Designing a minibinder for a Pseudomonas DSBA-like thioredoxin domain-containing protein

Target sequence: MHTPPILAFDFLDPWGWVALRRLAIAMAMAGKDFNVTFQPCRSAQGQAATGTAYTEFLALRFGTHAVVHQSLVAAQMQKLGVEPAFSEIRSVPDTRPALATVLWLQHSARPAQAFVQRVFEALYCEGQDIGDEAVLQRLLSQETVSFGELKAFMHSDAFSEALQRSENAVSGWAGRVIPSLRIEGTVVFGAQPPGILARMFAWQPLRTGFLARQSPTCGPLN

Starting binder: MSKEVKELKEVIEEILEEMKENAKFARKTKDPNIEYLYLNMDVYKQLLEAAIEKTKDPKAKKELKEVHKEYMEWADEMEEVLEEIDDDDDD

Co-folded model of the target and the binder:
């Protein structure tokens, strides 16, 4: 009953941040103090877009409706006390350095939530290149991490394998739908209201097969 | 009606309103990301049905059943929205 919630996410999806913030509210409502477990799952489209103009990435993703789509997620961020600055994002960042840091922290049994929130803020509120080494070091200043060891990890086969394992796991339990949450054995898709999430911490699933839903290919960035 | 039941009813009603707005957006923009609302519908259904079963006050139970009925009617509409989006994506 005391299993940490799992958030499947990608830094290129701002709904992942909305999901994380709503989950934090829900944990407080439920009187829970879990360290959220993060499972990265990148989209092929986001990976292919690395280094290109951010506006081109949005156009490929959403066509002529990119601005309306951003307005929807911005409204939800504003309700959470955050003012996004999507226009400040110049290019699609390489997310691998930040993802390696998340996996490194969790492998070391350290919470990653504060770091994940700082990365989302740096990207979506400040337009910073989260693939840039200097930016990453600044975002790590509050963590007790050997940056040399982290750099070795992020260039290693161990990181590539860990990332692949994470993406395979998300494919298994969420069909690569991002963001997705697993709370007390129940899966919900997308950023859900805190009131629903808080109730899931007290929820005991009535149907154990519910977690094996069959829609593996229709995700936000997949 | 207990505080817990009232809060669940209000949250589900808010979800229904958000789903309707998102469905209008998805139809307008051909956004395939609306599928997650359909995938969650079984979780919301389970929460409502469990609450209806647990609730002993007849007035509160009736109100939850009314929300459940509206929710199930929306489930049919959401399936139609998803079919419209899938048809457009085949090309």
């Amino acid at each position: 009953m005391h299993t940490p919630p799992i958030l499947a996410f990608d830094f290129l999806d701002p709904w992942g941040w909305v999901a994380l913030r709503r989950l934090a509210i829900a944990m407080a409502m439920a009187g829970k103090d879990f360290n959220v477990t993060f499972q990265p799952c990148r989209s092929a489209q986001g990976q292919a877009a690395t280094g290109t103009a951010y506006t081109e990435f949005l156009a490929l993703r959403f066509g002529t409706h990119a601005v309306v789509h951003q307005s929807l997620v911005a409204a939800q961020m504003q309700k959470l006390g955050v003012e996004p600055a999507f226009s400040e994002i110049r290019s699609v960042p390489d997310t691998r350095p930040a993802l390696a840091t998340v996996l490194w922290l969790q492998h070391s049994a350290r919470p990653a939530q504060a770091f994940v929130q700082r990365v989302f803020e740096a990207l979506y509120c400040e337009g910073q290149d989260i693939g840039d080494e200097a930016v990453l070091q600044r975002l790590l200043s509050q963590e007790t991490v050997s940056f040399g060891e982290l750099k070795a990890f992020m260039h290693s086969d161990a990181f590539s394998e860990a990332l692949q394992r994470s993406e395979n796991a998300v494919s298994g339990w969420a069909g690569r739908v991002i963001p997705s949450l697993r709370i007390e054995g129940t899966v919900v898709f997308g950023a859900q209201p805190p009131g629903i999430l808080a109730r899931m911490f007290a929820w005991q699933p009535l149907r154990t097969g519910f977690l094996a839903r069959q829609s593996p290919t229709c995700g936000p960035l997949n | 009606m207990s505080k817990e039941v009232k809060e669940l009813k209000e949250v589900i009603e808010e979800i229904l309103e958000e789903m309707k707005e998102n469905a209008k957006f998805a139809r307008k923009t051909k956004d395939p990301n609306i599928e997650y609302l359909y995938l969650n519908m079984d979780v919301y259904k389970q929460l409502l049905e469990a609450a209806i079963e647990k609730t002993k006050d007849p007035k509160a139970k009736k109100e939850l059943k009314e929300v459940h009925k509206e929710y199930m009617e929306w489930a049919d509409e959401m399936e139609e929205v998803l079919e419209e989006i899938d048809d457009d994506d085949d090309d």

None of these binders has been made or tested; all structures and binding effects are computed.

Should I expect phenylalanine in place of both Leu8 and Ile15, in the binder's first helix, to change binding? Yes, the prediction improves greatly, and both swaps are kept. Phe8 lies against the target's Arg199 as leucine did, while Phe15 gives up the target's Pro193 and Ile196. The binder shifts, bringing its Leu47 onto Arg199 and leaving the target's Gly195, His65 and Val68. Neither swap can be credited alone.

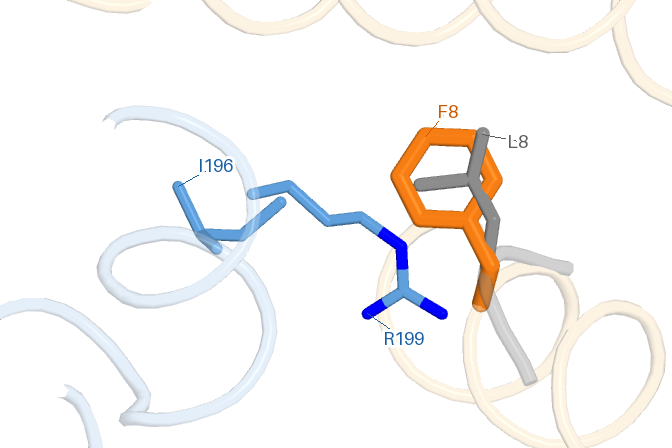
Phenylalanine in place of Leu8 near Ile196 and Arg199, with the old side chain gray, the new one orange and target residues blue. Throughout, dashed lines are the polar contacts of just the one model drawn; some don't hold up in repeat predictions, and the text doesn't count them.

With lysine in place of Asn40, asparagine in place of Asp42 and glycine in place of Ala50, all in the second helix, is the complex more or less stable? Much less stable, by prediction, with no reliable placement for the binder. Asn40 had hydrogen-bonded to the backbone of the target's Phe189, Asp42 had met its Phe210, and Ala50 had grazed its Trp203. Losing that hydrogen bond is one possible cause.

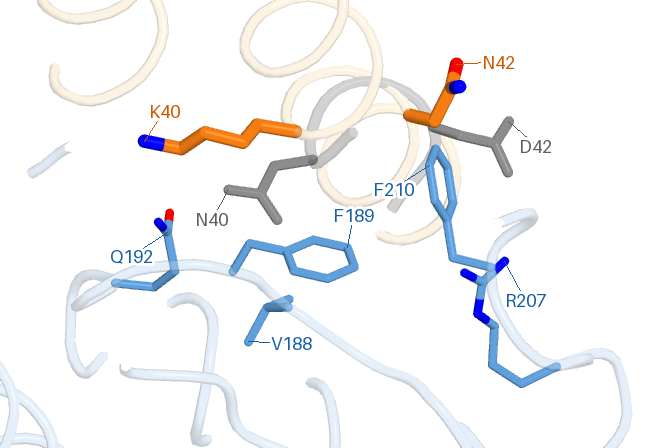
Lys40 and Asn42, laid onto the earlier pose, near the target's Val188, Phe189 and Phe210.

Does lysine in place of Phe8 strengthen the binder's hold? No, predicted binding is far weaker, and no convincing pose emerges. The ring had rested on the target's Arg199, where a second positive charge is probably unwelcome.

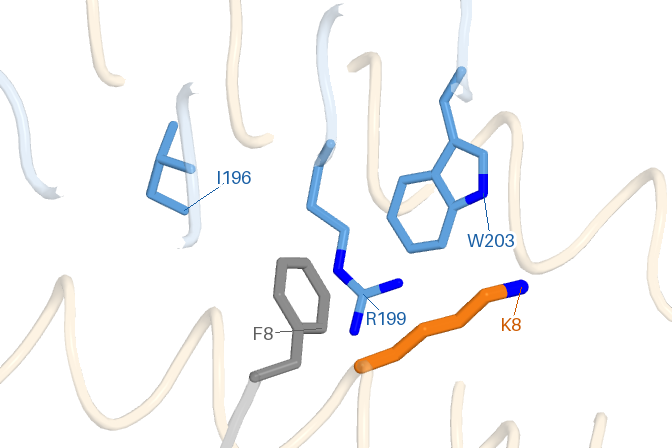
Lysine in place of Phe8 near the target's Ile196, Arg199 and Trp203.

Compared with the best design so far, do threonine in place of Asn33, tyrosine in place of Val43 and isoleucine in place of Leu47 improve binding? No, modelled binding declines sharply, leaving the pose uncertain. Asn33 only brushed the target, but Val43 sat on its Thr186 and Val188, and Leu47 on its Ile196, Arg199 and Trp203. A bulky ring or altered branching may fit these spots poorly.

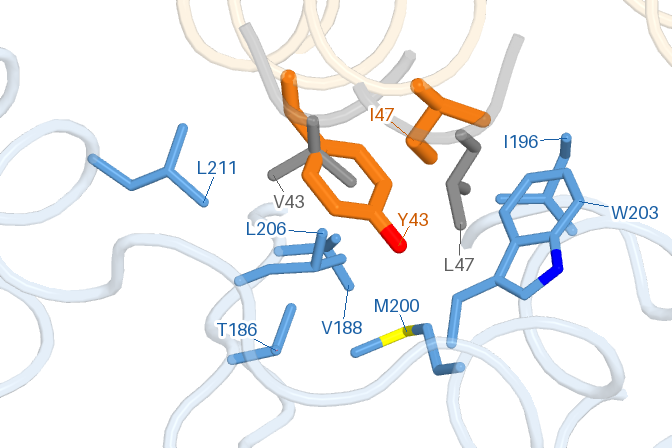
Tyr43 and Ile47 near the target's Thr186, Val188, Ile196 and Trp203.

With leucine in place of Glu7, phenylalanine in place of Glu35 and glycine in place of Asp42, does binding go down? Yes, steeply in the prediction, and the binder finds no dependable position. Glu7 had no lasting contact, Glu35 skimmed the target's Gln214 and Ser215, and Asp42 touched its Phe210. Glycine can loosen a helix, but this round cannot single out a cause.

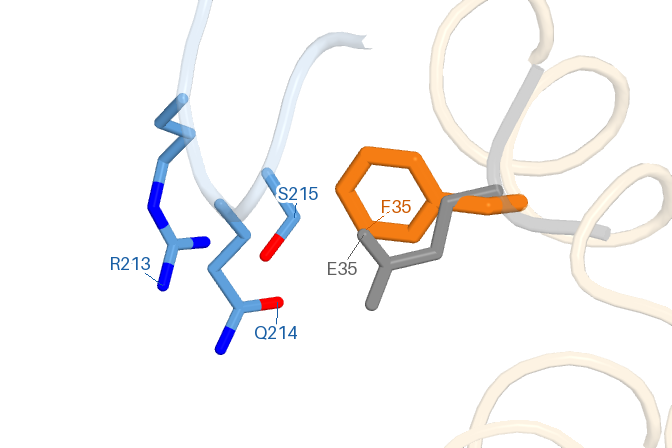
Phenylalanine in place of Glu35, laid onto the earlier pose, near the target's Arg213, Gln214 and Ser215.

Does the binder gain or lose affinity with isoleucine in place of both Phe8 and Glu35, and arginine in place of Asp42? It loses a great deal of predicted affinity, and its placement is unresolved. The ring on the target's Arg199 is gone, as are acidic side chains near its Gln214 and Phe210. Any of these could matter.

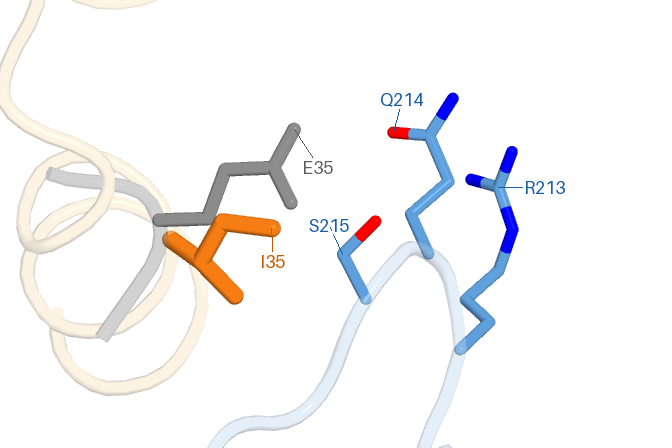
Isoleucine in place of Glu35, laid onto the earlier pose, near the target's Arg213, Gln214 and Ser215.

Should I expect lysine in place of Glu53 to leave binding intact or change it? Leave it about intact, the prediction says, and the swap is not adopted. Neither side chain at this second-helix position keeps contact with the target, which probably explains why reversing the charge matters little.

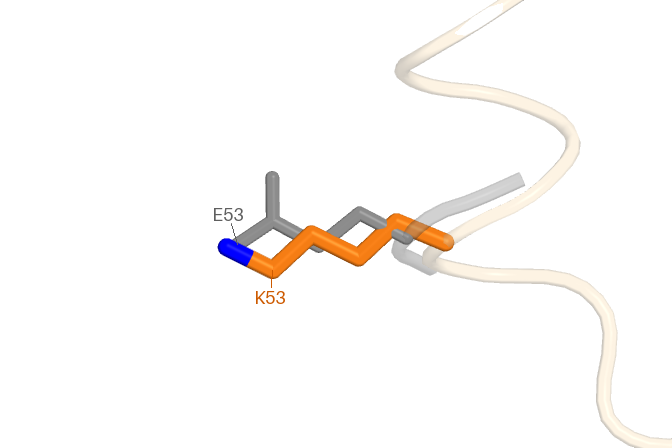
Lysine in place of Glu53, with no target residue close enough to draw.

If isoleucine goes in place of Asn40, is the complex more or less stable? It is computed to be far less stable, without a credible pose. Asparagine both nestles against the target's Phe189 and hydrogen-bonds to its backbone. Isoleucine has no polar group to offer that strand, and its shape may also fit badly.

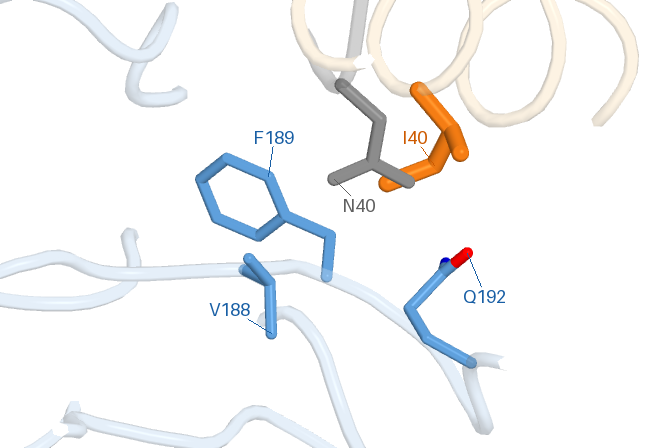
Isoleucine in place of Asn40 near the target's Val188, Phe189 and Gln192.

Do glutamine in place of Glu21 and lysine in place of Pro32 strengthen the hold? Yes, predicted binding is stronger, and both swaps carry forward. Neither position, in the first and second helices respectively, holds onto the target before or after. The binder's Phe8 now also reaches the target's Ile196, so the benefit may be indirect.

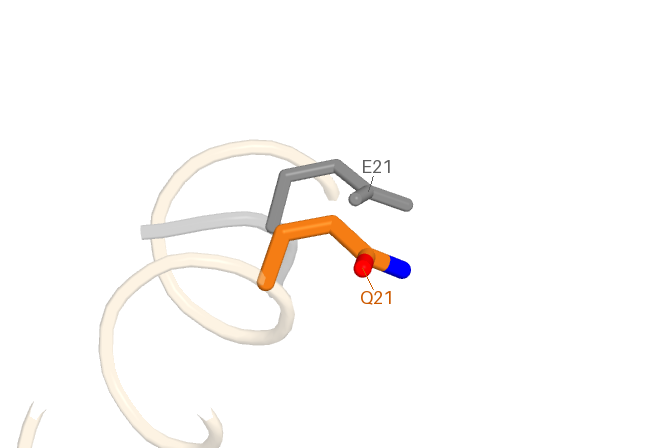
Glutamine in place of Glu21, with no target residue close enough to draw.

Against the best design so far, do leucine in place of Phe8 and methionine in place of Ile85 improve binding? No, it declines in the model. Leu8 keeps the target's Arg199 but loses its Ile196, and the binder shifts, although its Glu4 and Asn40 pick up contacts. Position 85, in the third helix, stays off the interface, so the smaller side chain at 8 is the likelier cause.

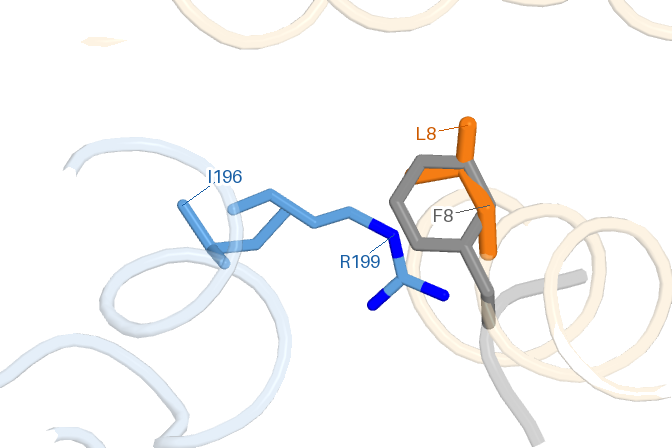
Leucine in place of Phe8 near the target's Ile196 and Arg199.

After putting leucine in place of Asn40 and phenylalanine in place of Tyr44, does binding drop? Yes, the predicted drop is large, and no trustworthy pose remains. The swaps remove the groups that hydrogen-bonded to the target's Phe189 backbone and Gln192, respectively. Nonpolar lookalikes seem insufficient, though the two effects cannot be separated.

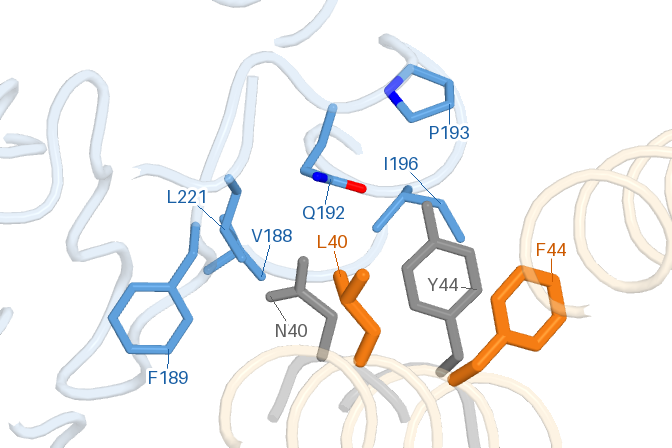
Leu40 and Phe44, laid onto the earlier pose, near the target's Phe189, Gln192 and Ile196.

Does methionine in place of Asp42 gain or lose affinity? It gains predicted affinity and joins the best design so far. Methionine actually lets go of the target's Phe210, but the binder shifts: its Leu39 takes over Phe210, its Tyr36 meets the target's Phe189, and its Glu35 forms a salt bridge with the target's Arg213. The gain seems to come from this reseating.

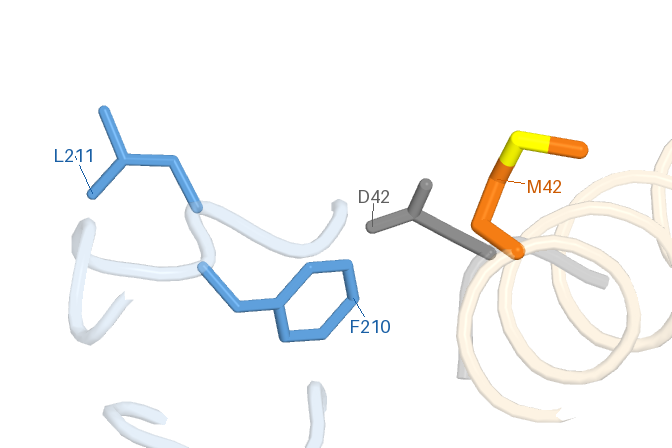
Methionine in place of Asp42 near the target's Phe210 and Leu211.

Should I expect threonine in place of Asn40 to change binding? Yes, much for the worse in the prediction. Threonine still hydrogen-bonds to the target's Phe189 backbone but no longer packs against that residue. The binder moves, losing the target's Arg213 and Phe210. Apparently asparagine's reach and shape matter along with its polarity.

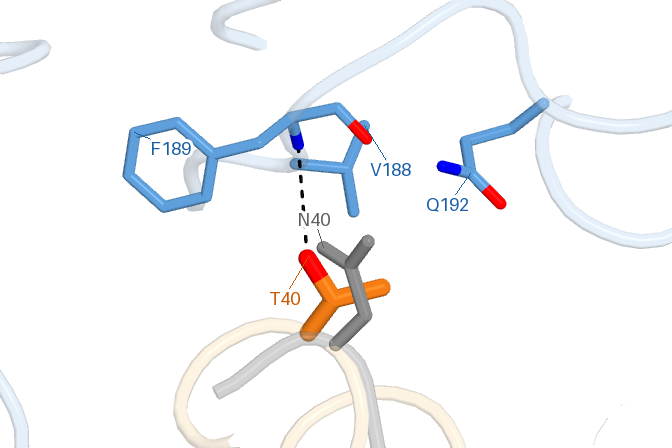
Threonine in place of Asn40 near the target's Val188, Phe189 and Gln192.

Would tryptophan in place of Ile12 and leucine in place of Lys32 make the complex more or less stable? Far less stable, as modelled, with the binder's position in doubt. Ile12, in the first helix, just brushed the target's Ile196, and Lys32 sat near its like-charged Arg213. Removing that repulsion might be expected to help, so crowding by tryptophan is a plausible but unproven explanation.

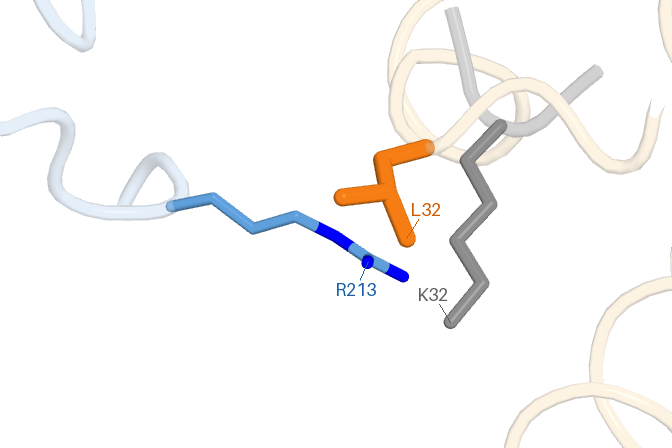
Leucine in place of Lys32, laid onto the earlier pose, near the target's Arg213.

Do proline in place of Tyr36, aspartate in place of Ala50 and glutamate in place of Met72 strengthen the hold? Yes, computed binding strengthens, and this round's swaps are retained. Pro36 keeps the target's Phe189 but gives up its Val177 and Leu221, while Asp50 newly meets its Trp203. Glu72, in the third helix, stays clear, and the binder's Leu39 leaves Phe210. These mixed changes do not readily explain the gain.

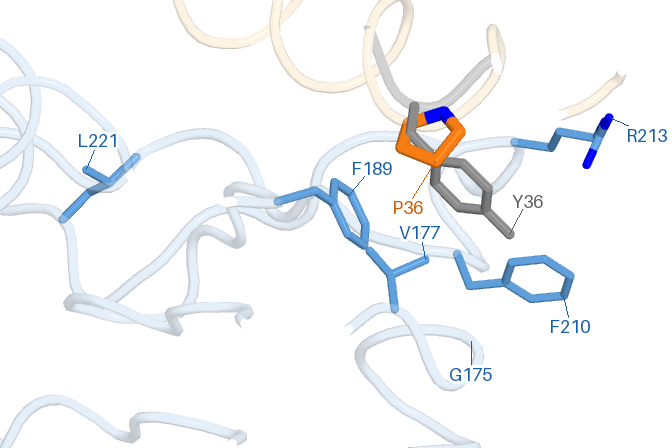
Proline in place of Tyr36 near the target's Val177, Phe189 and Leu221.

Relative to the best design so far, do histidine in place of Val5, leucine in place of Tyr44 and aspartate in place of Leu47 improve binding? No, predicted binding falls a long way. His5 loses a faint touch on the target's Arg199, and Leu44 keeps its Ile196 but cannot hydrogen-bond to its Gln192. Asp47 keeps the target's Trp203 and forms a salt bridge with Arg199, but abandons Ile196 and Met200. The binder shifts, trading first-helix contacts, including its Glu4 salt bridge. The new charge pair seems poor compensation for the lost packing and hydrogen bond.

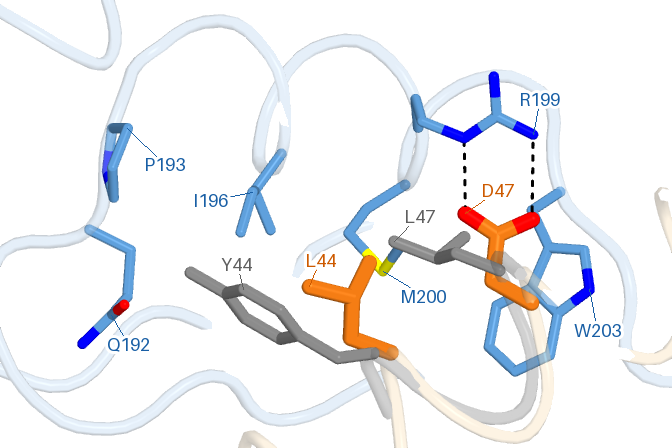
Asp47 and Leu44 near the target's Gln192, Ile196, Arg199, Met200 and Trp203.

With threonine in place of Leu39 and leucine in place of Tyr44, does binding go down? Yes, substantially, according to the model. Thr39 still meets the target's Phe189, but Leu44 loses the bond to its Gln192 and hardly reaches its Ile196. The binder's Phe8 also slips off Ile196 as the pose changes. Losing tyrosine is a likely cause, though it is never swapped alone.

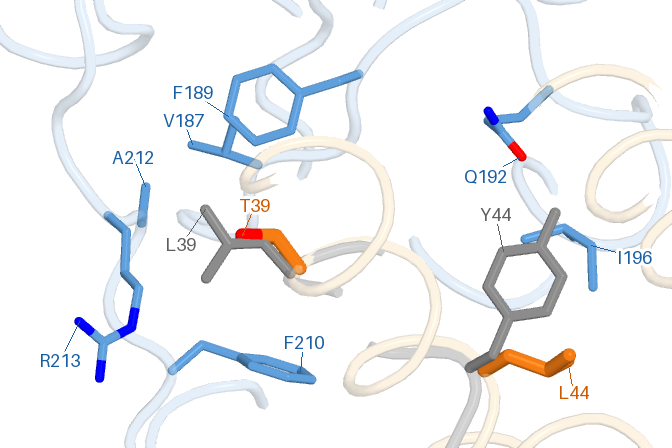
Thr39 and Leu44 near the target's Phe189, Gln192 and Ile196.

The overall best design, predicted to bind far better than the start and with a confidently modelled interface, carries Phe8, Phe15, Gln21, Lys32, Pro36, Met42, Asp50 and Glu72.

Final binder: MSKEVKEFKEVIEEFLEEMKQNAKFARKTKDKNIEPLYLNMMVYKQLLEDAIEKTKDPKAKKELKEVHKEYEEWADEMEEVLEEIDDDDDD

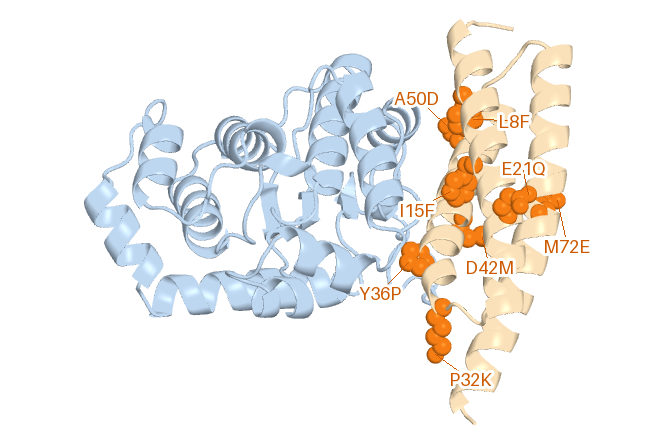
The whole final complex, with the target pale blue, the binder pale orange and side chains that differ from the start as orange spheres.

What does this target want from a binder? Along the target's strand, the predictions favor Asn40 for both bonding to and packing against Phe189, with nonpolar Pro36 and Leu39 beside it and compact Val43 on Thr186 and Val188. Around the target's Ile196, they favor a hydrophobic cover from Phe8, Val11, Leu47 and Tyr44, which also bonds to Gln192. At the edges, the binder's acidic Glu4 and Glu35 pair with the target's Arg199 and Arg213, its Gln46 and Asp50 rest on Trp203, and methionine is preferred to aspartate at 42.

The predictions argue most directly against replacing Asn40 or putting lysine at 8. With less certainty, because other swaps came along, they also discourage shrinking Phe8, removing Tyr44's ring or hydroxyl, enlarging Ile12 or Val43, and reshaping or charging Leu47.